# Mutating a nanobody against a Duganella DUF2249 protein

Target, a DUF2249 domain-containing protein from Duganella (possibly a single domain): MNSALAPGASSRLLDVGGLEPPEPMVRILEALDTLAPPERLRVLIDREPVPLYRILLRNGYQYHSAVTDEQRYQVTIWLADGA

Starting nanobody binder, numbered sequentially: QVQLVESGGGLVQAGDSLRLSCAASGRTYGNTAMGWFRQALGKEREFVAVIRILSGSTYYTDSVKGRFTISRDNAKNTVYLQMNSLKPEDTAVYYCARAEHGSYSPLTEEEEYDYWGQGTQVTVSS

A model of the two together, with the target as the first chain:
């Protein structure tokens, strides 16, 4: 499955590095309250947020996770619009 | 489509507590919000409380802060309004509503909500 970014898509950066649990999760979920297509949320986080992935899929989101040059994780999140 | 069913209304005395429920059917998105509005006889429908389904963030009209608590049970697709220290001024038909969009606003305007329940009567006698 290949998911290409649409032209003109906007993104919002959320850096939760250096924060103690549960603060990274709290901030991510609060940001998702206002996320709607075509906007994407790019999350920078120190550890892979494995518990987040199930939450996202159950709530209609999709994501892409990658390790950054600094050995942190970038998780890009968007709400699937059902097209 | 989404269907919303309120329950838990009734007649109580001032100072009593009551818990309203709103069961939702249909598909839920993570940016969904659920709210409660009320309409007293002879008045316009007014905002009471809202909860963001995913984050759990809440917002309340001033007159109910500290007395009412909105909560959700996502496994049951249900939101609750716990109403403590009820006053005769709380007498109204209470409506559950759902908004299905990402909005930065506090969602206090009824035009921001896409689906509505039928309402449940709450009557508080002195």
């Amino acid at each position: 499955m290949n998911s290409a970014l649409a032209p003109g898509a906007s993104s919002r950066l959320l850096d939760v590095g250096g924060l103690e649990p549960p603060e990274p999760m709290v901030r991510i979920l609060e940001a998702l309250d206002t996320l709607a297509p075509p906007e994407r949320l790019r999350v920078l986080i120190d550890r892979e947020p494995v518990p987040l992935y199930r939450i996202l899929l159950r709530n209609g989101y999709q994501y892409h996770s990658a390790v950054t040059d600094e050995q942190r994780y970038q998780v890009t999140i968007w709400l699937a619009d059902g097209a | 489509q989404v269907q919303l069913v309120e329950s838990g209304g009734g007649l109580v005395q001032a100072g009593d507590s009551l818990r309203l429920s709103c069961a939702a059917s249909g598909r839920t998105y993570g940016n969904t919000a659920m709210g409660w509005f009320r309409q007293a006889l002879g008045k316009e429908r007014e905002f009471v409380a809202v909860i963001r389904i995913l984050s759990g963030s809440t917002y309340y009209t001033d007159s109910v802060k500290g007395r009412f608590t909105i909560s959700r049970d996502n496994a049951k697709n249900t939101v609750y309004l716990q109403m403590n220290s009820l006053k005769p001024e709380d007498t109204a038909v209470y409506y559950c509503a759902r908004a299905e969009h990402g909005s930065y606003s506090p969602l206090t305007e009824e035009e921001e909500y896409d689906y509505w329940g039928q309402g449940t009567q709450v009557t508080v006698s002195s």

All structures and outcomes here are computed predictions, not measurements.

## 1. R27T/G102W/S103Q/Y104K

Problem: Does R27T/G102W/S103Q/Y104K improve predicted recognition of the target?

Solution: No, it worsens greatly, with no reliable pose. In the starting binder, CDR3's Gly102 and Ser103 graze target Asp33 and Thr34, while Tyr104 hydrogen-bonds to target Arg12. Tryptophan and glutamine may crowd this close approach. The starting binder remains the working design.

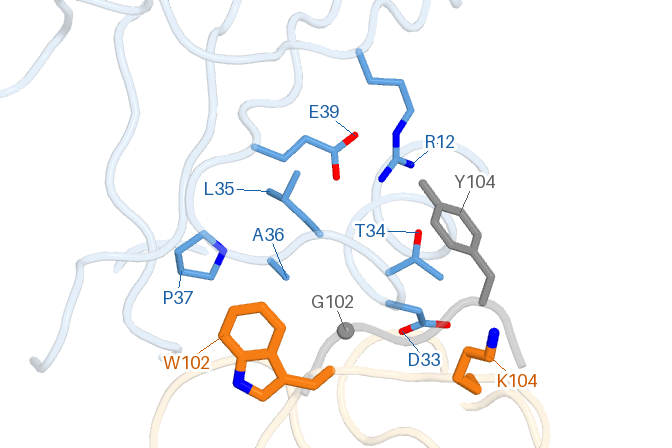
G102W/Y104K near target Arg12 and Thr34, with old side chains gray, new ones orange and target residues blue. Dashes in these pictures mark polar contacts in a single prediction; some don't hold up in repeat predictions, and the text doesn't count them.

## 2. Y29V/G30M/R52H

Problem: Could you check whether Y29V/G30M/R52H gives the target a stronger predicted partner?

Solution: A far weaker one, which cannot be confidently placed. The original Tyr29 rests on target Leu79, Gly30 forms a backbone-to-backbone hydrogen bond with target Asn59, and Arg52 bonds to target Asp33's backbone. Histidine may lack arginine's reach, and methionine glycine's backbone freedom.

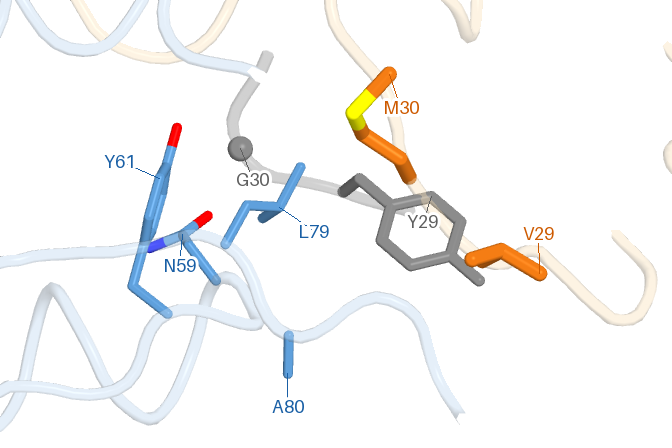
Y29V/G30M overlaid on the earlier pose, near target Asn59 and Leu79.

## 3. L54V/S55V/G102A

Problem: Does predicted binding survive L54V/S55V/G102A intact?

Solution: No, it weakens sharply and the pose becomes uncertain. In CDR2, Leu54 sits against target Leu29, Leu32, Asn59 and Tyr61, and Ser55 hydrogen-bonds to target Asp33. Valine may underfill the largely hydrophobic patch at 54, and it has no hydroxyl to offer at 55.

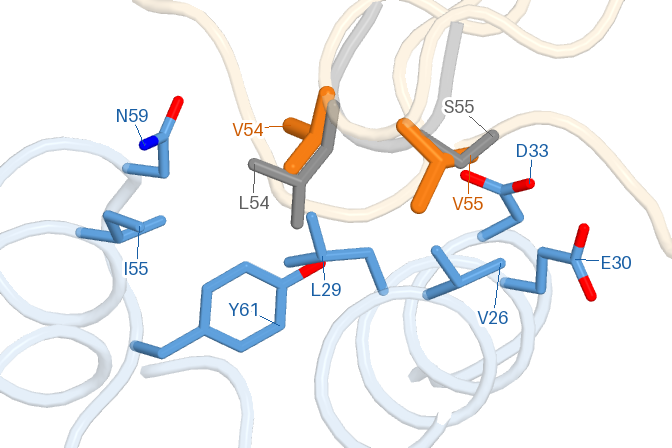
L54V/S55V overlaid on the earlier pose, near target Leu29, Asp33 and Tyr61.

## 4. N31F/R52Y/L54E/S57Q

Problem: Is N31F/R52Y/L54E/S57Q predicted to be deleterious to binding?

Solution: Yes, severely, and no dependable pose emerges. Phenylalanine cannot reproduce binder Asn31's hydrogen bond to target Leu35's backbone. The mutant also gives up Arg52 and brings a charge to Leu54's greasy patch. Any of these could be responsible.

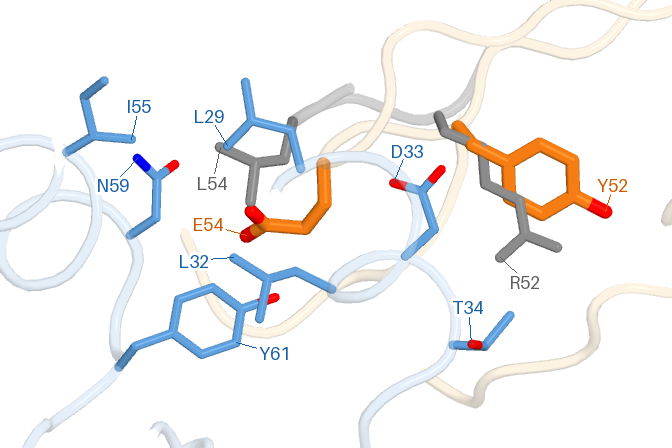
L54E/R52Y overlaid on the earlier pose, near target Leu29, Leu32 and Asp33.

## 5. G30M/S55M/S57R

Problem: True or false: G30M/S55M/S57R weakens predicted binding.

Solution: True, by a wide margin, leaving the pose unresolved. Binder Ser57 only brushes the target, so the likelier causes are the methionines, which replace small residues hydrogen-bonded to target Asn59 and Asp33.

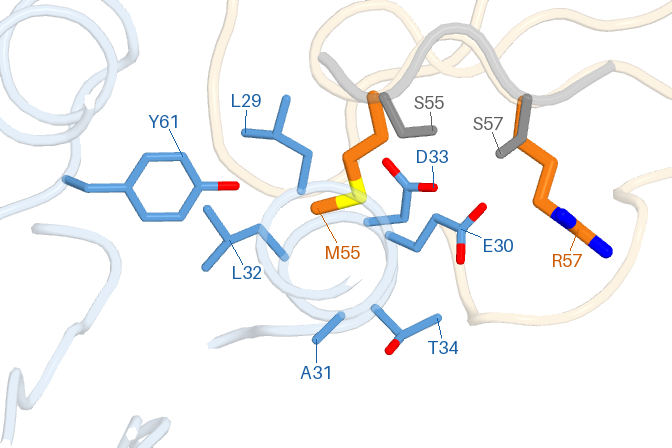
S55M/S57R overlaid on the earlier pose, near target Glu30 and Asp33.

## 6. R52Q/S55T/S103Y

Problem: Does R52Q/S55T/S103Y bring about stronger predicted binding than the working design's?

Solution: No, it falls steeply, without a trustworthy pose. All three original residues touch target Asp33. Glutamine removes a positive charge beside this acid, while threonine and tyrosine add bulk, so lost attraction and crowding are both plausible.

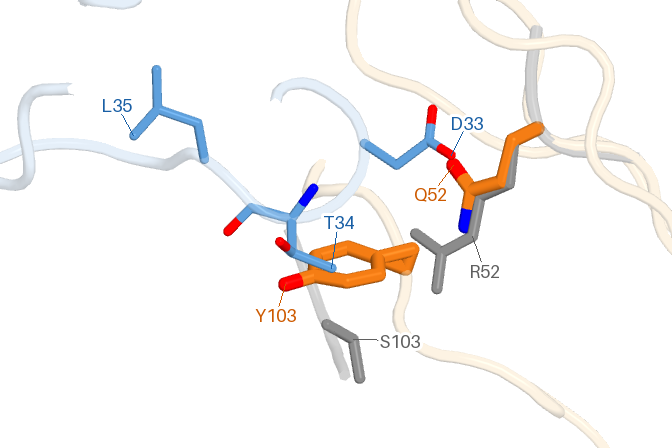
S103Y/R52Q overlaid on the earlier pose, near target Asp33 and Thr34.

## 7. L54I/S57H/Y104K

Problem: Does L54I/S57H/Y104K confer improved recognition in the model?

Solution: No, predicted recognition is about the same, and the working design stays. Ile54 keeps leucine's contacts except target Tyr61, and Lys104 loses the bond to target Arg12. Meanwhile His57 hydrogen-bonds to target Glu30, and Ser55 adds a backbone bond to target Asp33. Gains and losses may cancel.

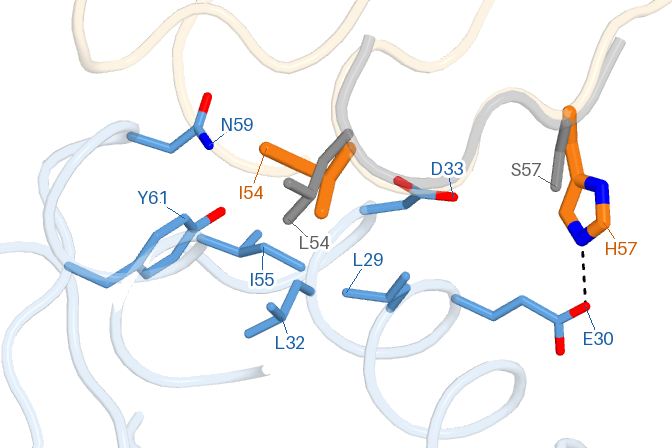
L54I/S57H near target Leu29, Glu30 and Tyr61.

## 8. Y29L/T32H/Y104R

Problem: Would you check whether Y29L/T32H/Y104R makes a stronger predicted partner?

Solution: It makes a roughly equivalent one and is not kept. Binder position 29 trades target Leu79 for Asn59, and His32 makes no lasting contact. Arg104 still lies on target Thr34 but puts a like charge near target Arg12. New backbone hydrogen bonds, Asn31 to target Leu32 and Ser55 to target Asp33, may compensate.

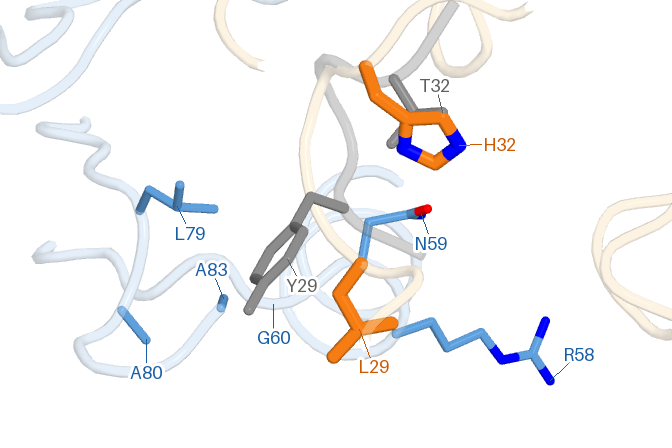
Y29L/T32H near target Asn59 and Leu79.

## 9. S57K/G102A/Y104R

Problem: Does modelled binding come through S57K/G102A/Y104R intact?

Solution: Yes, and it improves, making this the working design. Lys57 grazes target Glu30, Ala102 grazes target Asp33 and Thr34, and Arg104 exchanges tyrosine's bond to target Arg12 for a nearby like charge. Ser55 gains its backbone bond, but so it did in the neutral mutants. Lysine may suit the acidic surface, though the contacts do not clearly explain the gain.

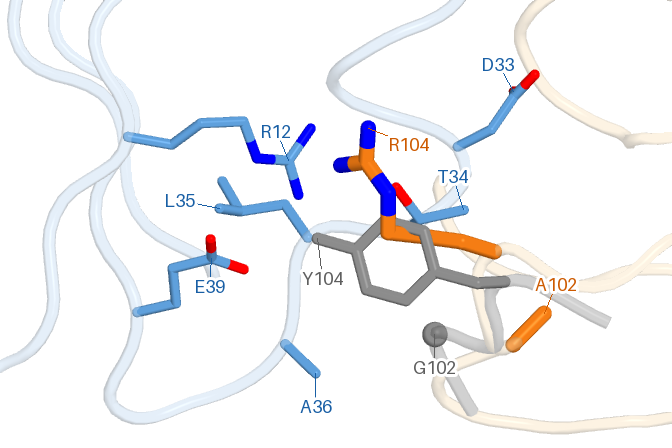
Y104R/G102A near target Arg12, Asp33 and Thr34.

## 10. Y29F/S55E/H101Y/R104M

Problem: Is Y29F/S55E/H101Y/R104M expected to harm binding?

Solution: Yes, greatly, and no convincing pose is found. Binder Ser55 lies against target Glu30 and bonds to target Asp33, so glutamate there probably meets repulsion. The other mutations, including the loss of Arg104's charge, may contribute.

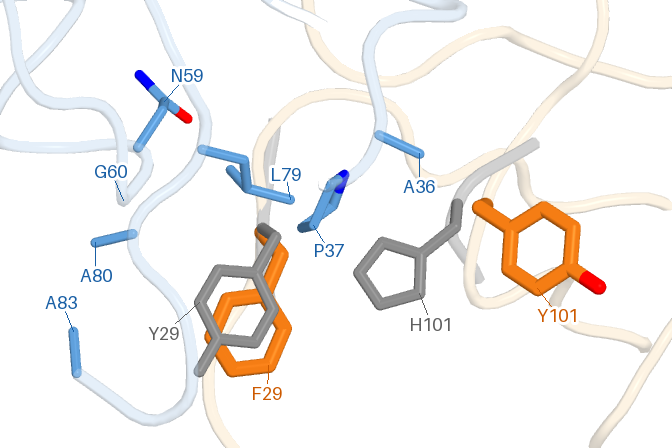
H101Y/Y29F overlaid on the earlier pose, near target Ala36 and Leu79.

## 11. Y29F/H101R/E112D

Problem: True or false: Y29F/H101R/E112D makes a weaker predicted binder.

Solution: True, far weaker, with its placement in doubt. In the working design, Tyr29 rests on target Gly60 and Leu79, His101 skims target Ala36 and Leu79, and Glu112 has no stable contact. These modest contacts do not explain so large a drop.

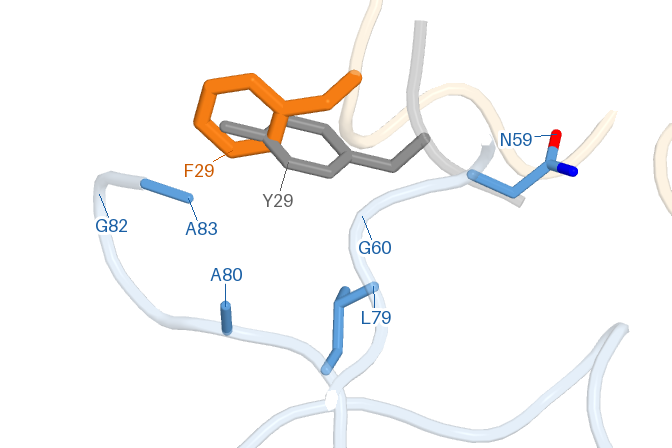
Y29F overlaid on the earlier pose, near target Gly60 and Leu79.

## 12. Y29F/H101R/E109R

Problem: Does Y29F/H101R/E109R produce stronger predicted binding?

Solution: No, it weakens greatly. Phe29 shifts to target Gly82, and neither arginine holds a contact. CDR1 loses Gly30's backbone-to-backbone bond with target Asn59 and Asn31's bonds to target Leu35 and Tyr61, which probably outweighs Ala102's new packing on target Ala36.

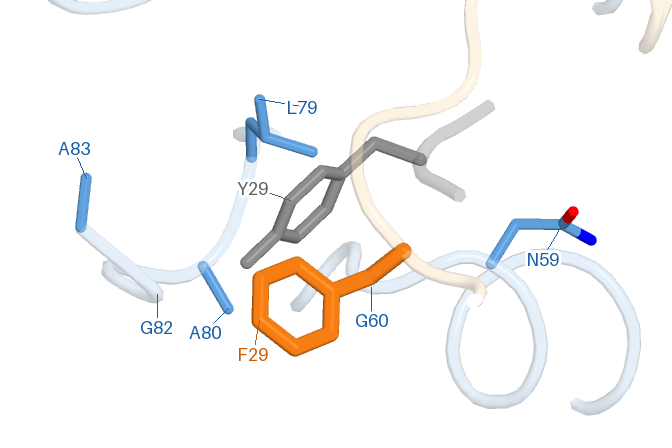
Y29F near target Leu79 and Gly82.

## 13. Y29F/T32H/E100P/H101R

Problem: Does Y29F/T32H/E100P/H101R improve predicted recognition?

Solution: Yes, and it becomes the working design. Phe29 only skims target Asn59, but Arg101 now lies against target Leu79. Asn31 gains bonds to target Leu32's backbone and Tyr61, plus packing on Asp33, although its backbone bond to Tyr61 and Gly30's backbone pairing go. Mutants 11 and 12 also carry Y29F/H101R, so context matters: His32 and Pro100 make no steady target contact but may shape the loops.

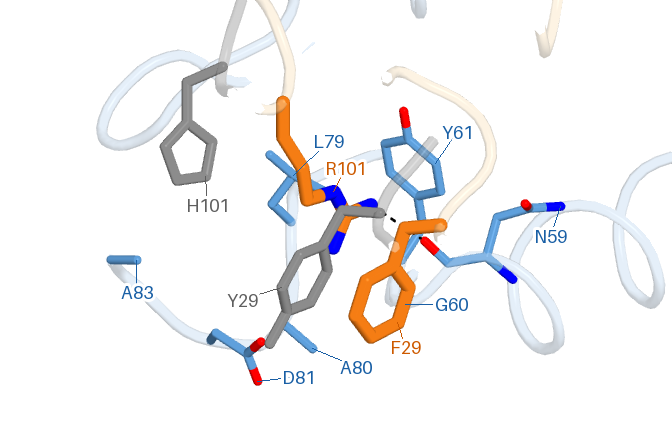
Y29F/H101R near target Asn59 and Leu79.

## 14. F29W/E109R/E112D

Problem: Could you check whether F29W/E109R/E112D offers the target a stronger predicted partner?

Solution: It does, and it becomes the working design. The larger ring of Trp29 packs against target Asn59 and Ala83, and Arg104 gains a bond to target Thr34's backbone. Positions 109 and 112 still lack stable contacts, so tryptophan is the likeliest contributor, though it is not tested alone.

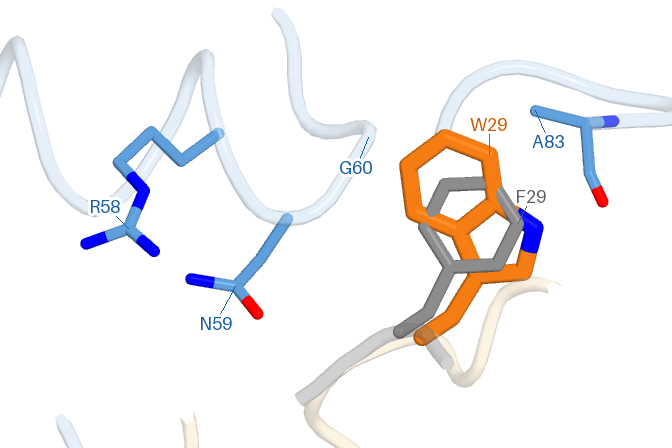
F29W near target Asn59 and Ala83.

## 15. G30D/S55T/A102G/S103G

Problem: Does predicted binding survive G30D/S55T/A102G/S103G intact?

Solution: No, it drops sharply, even though Asp30 forms a salt bridge with target Arg58. Thr55 keeps a side-chain bond to target Asp33 but loses the backbone one, and Gly102 gives up alanine's packing on target Thr34 and Ala36. The bonds from Asn31 and Arg104 to the backbone of target Leu35 and Thr34 also vanish. The salt bridge apparently cannot repay this looser fit.

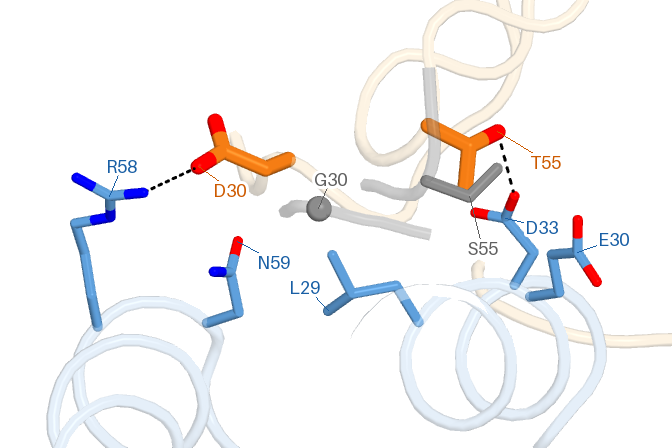
S55T/G30D near target Asp33, Arg58 and Asn59.

## 16. L54P/S55I/S103R

Problem: Is L54P/S55I/S103R deleterious to predicted binding?

Solution: Yes, strongly, with no credible pose. Proline may bend CDR2 away from target Leu29, Leu32 and Tyr61, isoleucine lacks Ser55's hydroxyl, and arginine may crowd target Asp33 and Thr34.

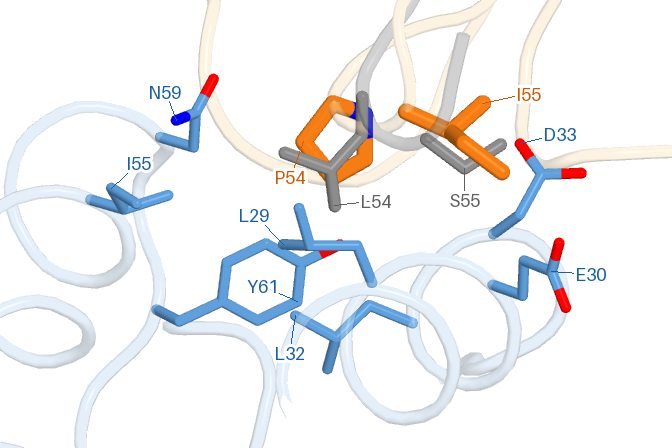
L54P/S55I near target Leu29, Leu32 and Asp33.

## What the target wants

The best design is mutant 14, carrying Y29W/T32H/S57K/E100P/H101R/G102A/Y104R/E109R/E112D. It has a confidently modelled interface and far better predicted binding than the start.

Its sequence: QVQLVESGGGLVQAGDSLRLSCAASGRTWGNHAMGWFRQALGKEREFVAVIRILSGKTYYTDSVKGRFTISRDNAKNTVYLQMNSLKPEDTAVYYCARAPRASRSPLTREEDYDYWGQGTQVTVSS

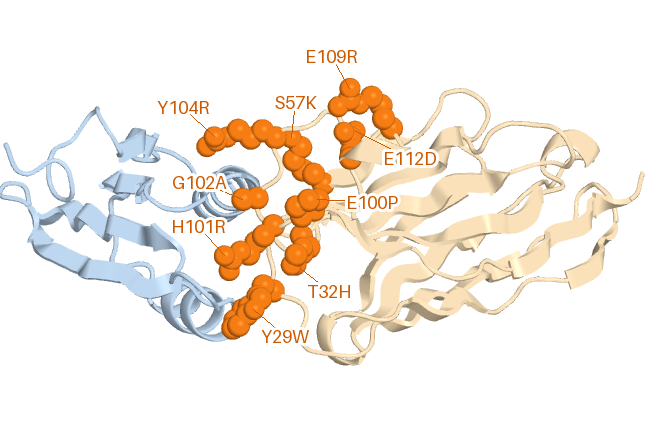
The final complex, with the target pale blue, the binder pale orange and mutated side chains as orange spheres.

The predictions favor a binder that surrounds target Asp33 with Asn31, Arg52 and Ser55, while Asn31 also hydrogen-bonds to target Leu32, Leu35 and Tyr61. Binder position 54 suits leucine, or possibly isoleucine, against target Leu29 and Leu32. Small residues suit 30, beside target Asn59, and 102 and 103, beside target Thr34.

Around this core, the best design places Trp29 on target Asn59 and Ala83, Lys57 on target Glu30, and Arg101 on target Leu79. Its Arg104 forms a salt bridge with target Glu39 despite nearby Arg12.

The predictions argue against replacing binder Gly30, Asn31, Arg52, Ser55 or Ser103, and against shortening or charging the side chain at 54. Every mutant that does so fares far worse, although mutations always come in groups, so individual effects remain inferences.